The starting design is a 94-residue helical minibinder that lies against a (2Fe-2S)-binding protein from Nocardiaceae.

Target sequence: MTTAPTAVGGVYLTQPDTLSSLIHELGAQWRLPDPRVAGTLWWYMACDVLLGGPVRAIARAEAIPDPSLDRAVVTLRPDAGVAAVRYLGTCASPEHAQQALHETLEQVIEPLAAVSGAAPAALRAVVTDAIGNLALTAARDQDGAVAVARALIEGIGDLPRSRFVDVTGRRFVHRVSCCMVDRMSGADMCISCPRRDGAERAELLARMAAE

Starting design: MTKAEILKKMIRILEKMEKELRKKKIDIDKLIEYKRAFKELVEEAGMKELEPFKTFMDNFLLYLYSMGPLVVLISLVYNRGELKEIYKEVKKEE

Modelled complex:
């Protein structure tokens, strides 16, 4: 029986037993027995959802949803991923948003690292890449989006610096995170991994710029 | 085509994209063709319920680049499930 998306309080994502169950369910569905891989993939998807609203609002100079998990409602997918988040409050200032994001990210990363075995630094690199990508897709002004992403990443703290490249006048994040897909048996699915040949990454970026 | 027929074609395109993403060596040109075909069907259907799927496809290459093919594959499987539910509702009304 497939359960429809389930709404839960955001603090649900801070609990080690909950996170362990979610990453194991994801891993079982996708035959990912290594919890480091399942946890990292879960975090890629969850991070994009949790950061989407706040980063977009900051990049657009709009009212910033308060990302505090005790004032959030999260919708879980039947496959244990995070489908959506609804933030119930608004930040008083960009500085409030930076502190709230720091706390939210720490509250999830710390227990996720513990139950998955993924390094906290690896999980933080995912955040850095997500912020950069979200800012660039949210704003019309690329230089402004890059400046916002860098300031936000620095203001949140404990995140690696973002890197950017320019391809035919379009700005893209130079990815610093690793998807860990190369840990899957017989599959090489991490095309843009930082450890790959730079020519392969440049080709994908050129295709993206042509779009 | 009816909206139900368009949705069924969209579901089939997602299945082809999923199959391609499972390959040892992914053909990016095929994925680009599939995402374009999908987006054309979204426009043809003219249904606002399909906007999240259009948005996903608009960012498809970015997601593939930034999150990797396995994350994208997982997301496609979820999207296909959601699209099938929309198809069931449309089919009841038609």

Structures and binding effects alike are evaluated by computation, not measured. The binder's second helix forms salt bridges with target Arg207 and Glu211. Its third helix sets Tyr65 among target Ser192, Leu204, Leu205 and Met208, and its fourth lays nonpolar side chains over target Trp30, Leu41 and Met45. Each trial alters the best binder so far, called the reference.

Trial 1 combines K24Y and Y65R. Binder Lys24 only grazes target Gly186 and Asp188, whereas Tyr65 is well packed and hydrogen-bonds to the backbone of target Val173. Predicted binding is reduced. The new tyrosine stays peripheral, and the arginine rests on target Phe172, Ile191 and Met208, close to Arg170. Charge repulsion and the lost ring are plausible causes, though the swaps are not separated.

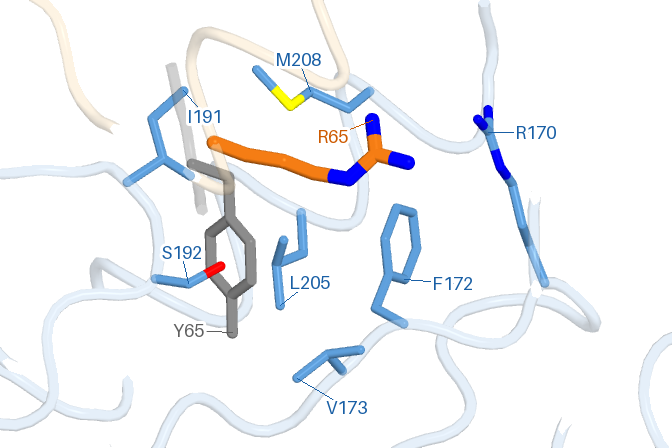
Y65R, with the old side chain in gray, the new one in orange, and target residues including Arg170, Phe172 and Met208 in blue. Only one of the repeated predictions is pictured each time, with dashes for its possible hydrogen bonds; the text follows the consensus of the predictions, so the two can differ.

Trial 2 pairs M67S in the third helix with L70M in the fourth. Binder Met67 touches target Tyr44, and Leu70 touches target Leu32, Leu41 and Met184. The pair scores above the reference and is carried forward. The serine keeps its target partner, while the methionine reaches target Trp30, Leu41, Val181 and Ser185. The pose also shifts, bringing binder Ile28 onto target Ile191. A better overall seating may explain the gain, which cannot be assigned to either swap.

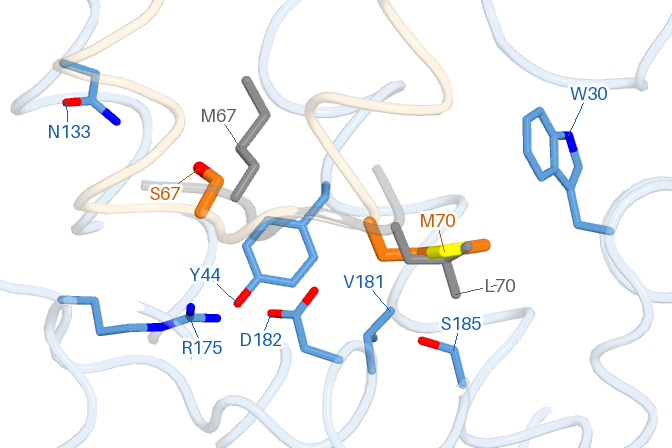
M67S and L70M, shown with target Trp30, Tyr44, Val181 and Ser185.

Trial 3 makes G68N and P69R where the fourth helix begins. The glycine has only glancing contacts, and the proline lies against target Asp182, Ala187 and Cys190. The change is computed to be unfavorable. Both new side chains hydrogen-bond to the target backbone, at Cys179 and Asp188, so the cost may lie in the turn, whose shape glycine and proline could favor.

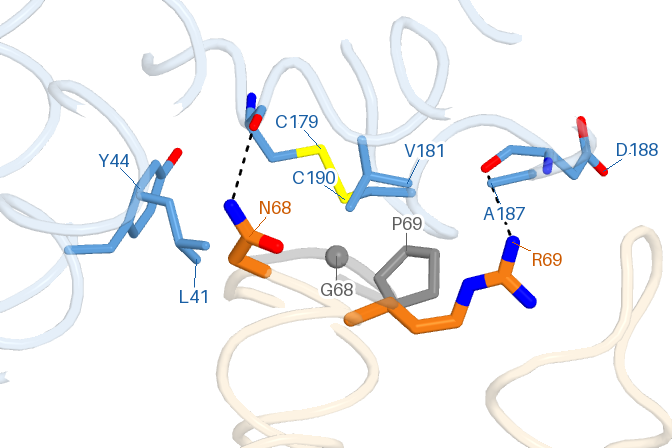
G68N and P69R beside target Tyr44, Cys179, Asp188 and Cys190.

In trial 4, D29T replaces a second-helix aspartate that forms a salt bridge with target Arg207. Predicted binding is essentially unchanged, and the reference stands. Threonine hydrogen-bonds to the same arginine, suggesting that the charge is dispensable.

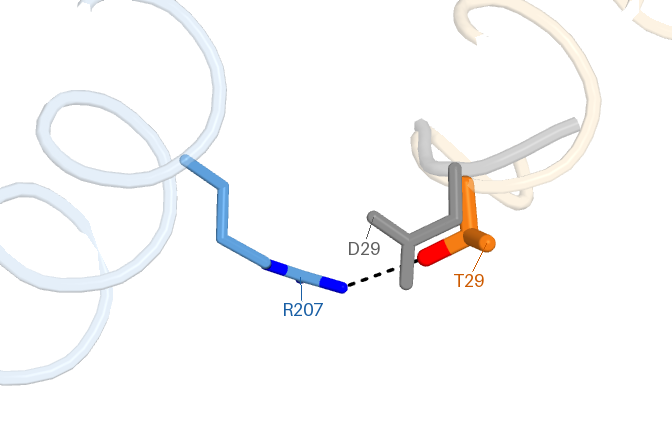
D29T next to target Arg207.

Trial 5 introduces Y63K and S66G in the third helix. The tyrosine hydrogen-bonds to target Asp48 and leans on Asn133, while the serine bonds to target Asn133 and Arg175 and touches Val173. The variant scores about level with the reference and is set aside. Lysine forms a salt bridge with target Asp48, and binder Ser67 takes over the hydrogen bonds of its neighbor. Either both swaps are neutral or their effects cancel.

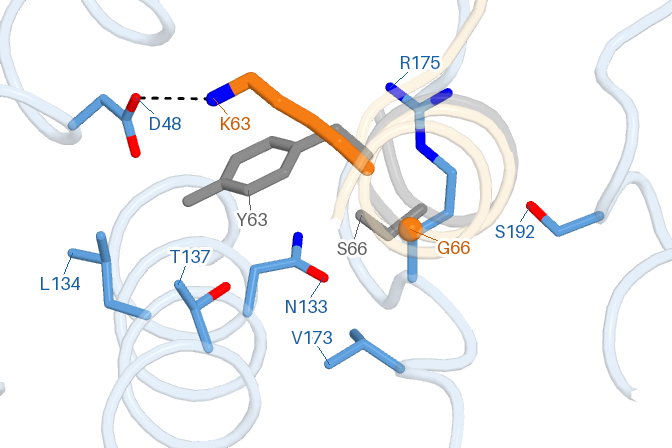
Y63K and S66G with target Asp48, Asn133, Val173 and Arg175.

Trial 6, I28L, changes a second-helix isoleucine that sits against target Ile191 and Leu204. Predicted binding is greatly reduced. Leucine leaves target Ile191 and only brushes Leu204 and Arg207, while binder Leu62 and Tyr63 also lose contacts. The two isomers branch at different carbons, so shape probably matters here as well as hydrophobicity.

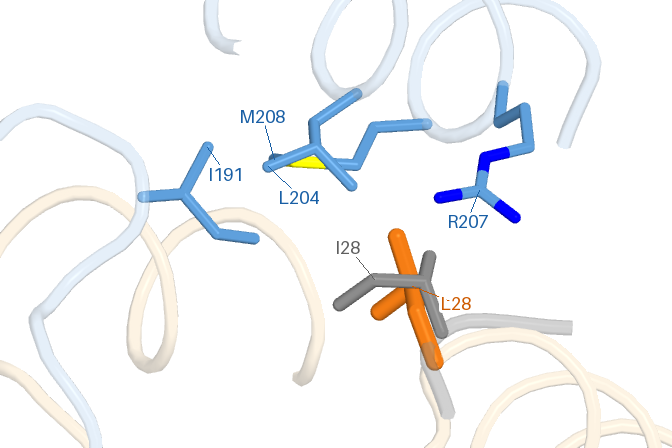
I28L among target Ile191, Leu204, Arg207 and Met208.

Trial 7 makes K25Y in a binder loop, where the lysine scarcely meets target Asp188. It scores far below the reference. The tyrosine finds no lasting partner, binder Ile26 loses its backbone hydrogen bond to target Asp188, and binder Tyr65 changes its packing. That bond also disappears in trial 5 without a net penalty, so the contacts do not readily explain so large a drop.

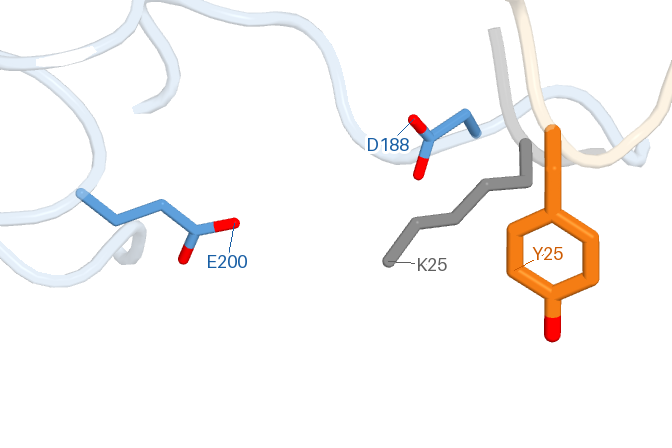
K25Y, shown with target Asp188 and Glu200.

Trial 8 applies I28M to the isoleucine resting on target Ile191 and Leu204. The swap is computed to be unfavorable, though less so than leucine. Methionine retains the packing on target Ile191 alone. The order of the three residues suggests that this position does best when it engages both partners.

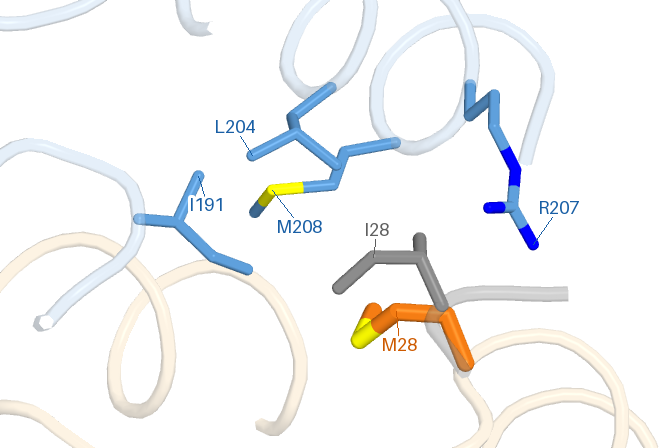
I28M with target Ile191, Leu204, Arg207 and Met208.

In trial 9, L64F enlarges a third-helix leucine that contacts target Ile191. Predicted binding is reduced. The ring covers target Ile191 and Leu204, but binder Ile28 loses its hold on the former. The two side chains may be competing for one surface.

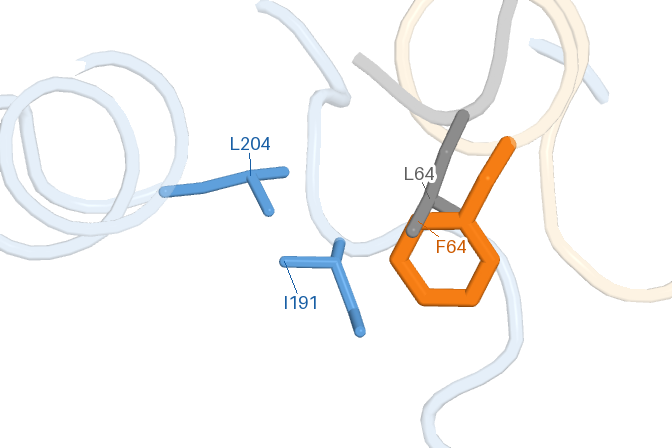
L64F beside target Ile191 and Leu204.

Trial 10 tests S66G alone, removing the side chain that hydrogen-bonds to target Asn133 and touches Val173. Predicted binding is improved, and this design becomes the reference. The glycine backbone and binder Ser67 both bond to target Asn133, and binder Leu64 reaches target Met208. A smaller residue may let this segment settle more closely. The result also implies that Y63K offsets this benefit in trial 5.

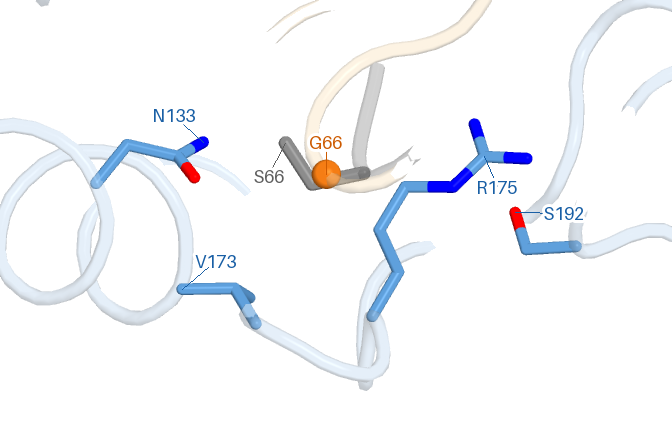
S66G among target Asn133, Val173, Arg175 and Ser192.

Trial 11 makes I74M in the fourth helix, where isoleucine lies on target Trp30, Leu41 and Met45. The swap scores above the reference and is kept. Methionine preserves those contacts, extends to target Leu26 and makes a backbone hydrogen bond to target Arg77. Its longer, flexible chain probably fills this nonpolar patch more completely.

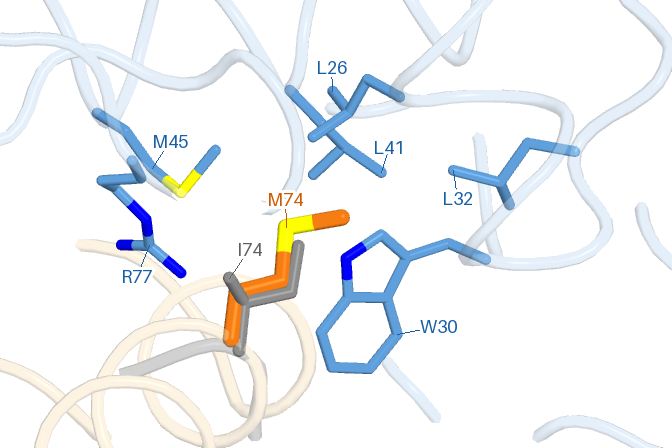
I74M with target Leu26, Trp30, Leu41, Met45 and Arg77.

Trial 12, V71M, replaces a valine one helical turn away that touches target Tyr44. Predicted binding is about the same, so valine stays. Methionine adds target Leu41 and Met45, but binder Met74 already contacts both, which may leave little to gain.

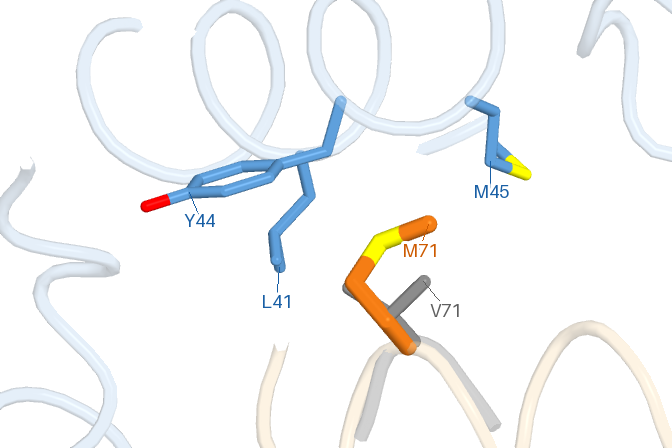
V71M beside target Leu41, Tyr44 and Met45.

In trial 13, R22M alters a first-helix arginine in faint contact with target Trp30. The swap is computed to be roughly neutral and is not retained. Methionine makes no persistent contact, consistent with a position outside the main interface.

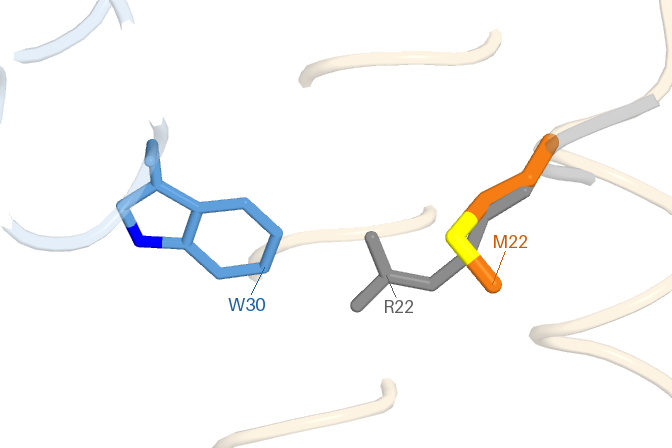
R22M, shown with target Trp30.

Trial 14 makes P69A at the proline resting on target Cys190. It scores on a par with the reference, which keeps its proline. Alanine has no stable target contact, so neither that packing nor the ring seems essential. The loss in trial 3 therefore more likely involves the arginine, the glycine replacement or both.

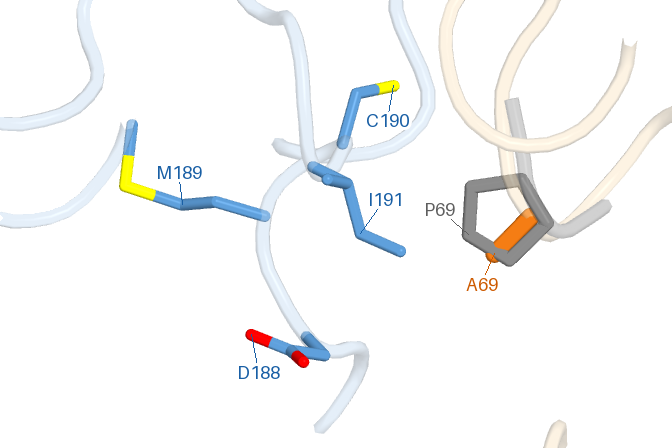
P69A near target Asp188, Met189, Cys190 and Ile191.

Trial 15 combines R36K and Y63L. The second-helix arginine forms a salt bridge with target Glu211, and the tyrosine hydrogen-bonds to target Asp48 while lying against Asn133 and Thr137. Predicted binding is reduced. Lysine hardly reaches the glutamate, leucine has no steady partner, and binder Gly66 loses its bond to target Asn133. Lost polar contacts are a likely cause, though either swap could be responsible.

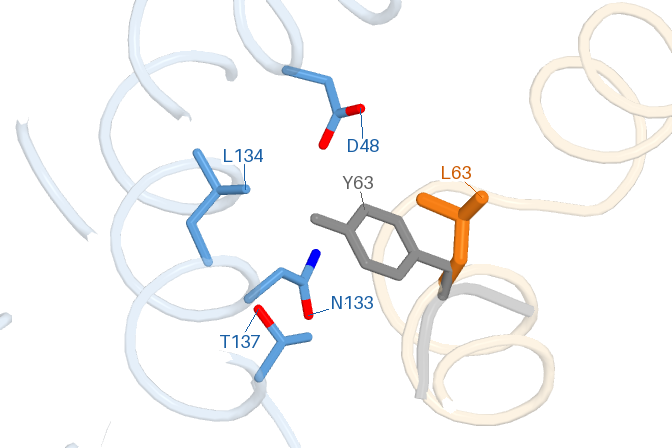
Y63L with target Asp48, Asn133, Leu134 and Thr137.

Trial 16, D29Y, replaces an aspartate that now only skims target Arg207. Predicted binding is effectively unchanged, and the swap is dropped. The ring lies against the arginine, and together with D29T this suggests a tolerant position.

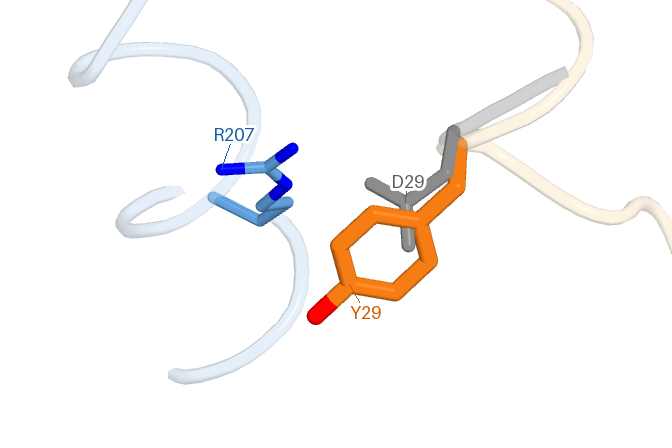
D29Y next to target Arg207.

The best design carries M67S, L70M, S66G and I74M. It scores far above the start, and its interface is predicted with confidence.

Final design: MTKAEILKKMIRILEKMEKELRKKKIDIDKLIEYKRAFKELVEEAGMKELEPFKTFMDNFLLYLYGSGPMVVLMSLVYNRGELKEIYKEVKKEE

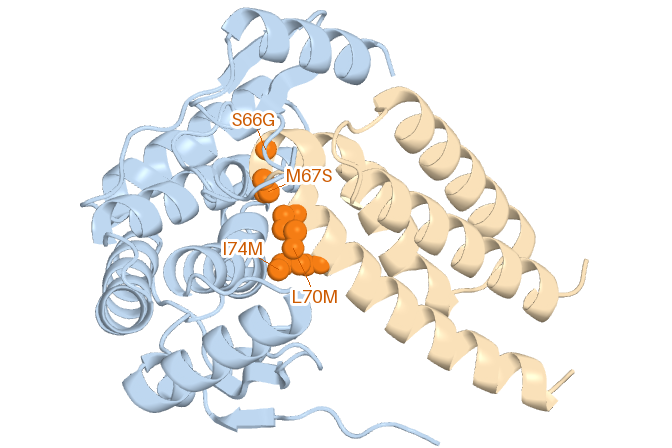
The final complex, with the target in pale blue, the binder in pale orange and the side chains that differ from the start as orange spheres.

The predictions favor a binder that holds this target mainly through its third and fourth helices. On the fourth, flexible nonpolar side chains, Met70 and Met74, cover the target patch around Trp30 and Leu41. On the third, tyrosines combine packing with hydrogen bonding: binder Tyr65 lies among target Phe172, His174 and Met208, and binder Tyr63 reaches target Asp48. The small binder residues Gly66 and Ser67 suit the approach to target Asn133, although Ser67 and Met70 are tested only together. On the second helix, Lys35 and Arg36 supply positive charge to target Glu211, and isoleucine is preferred at position 28, even though it is not among the main final contacts.

Binder positions 22, 29 and 71 tolerate the swaps tried without predicted gain, as does position 69 with alanine. The predictions argue against a tyrosine at binder position 25, a bulky ring at 64 or a reshaped side chain at 28. Less certainly, because the evidence comes from paired swaps, they also disfavor replacing Tyr63 or Tyr65 on the binder, placing positive charge beside target Arg170, or enlarging the binder's turn residues at 68 and 69.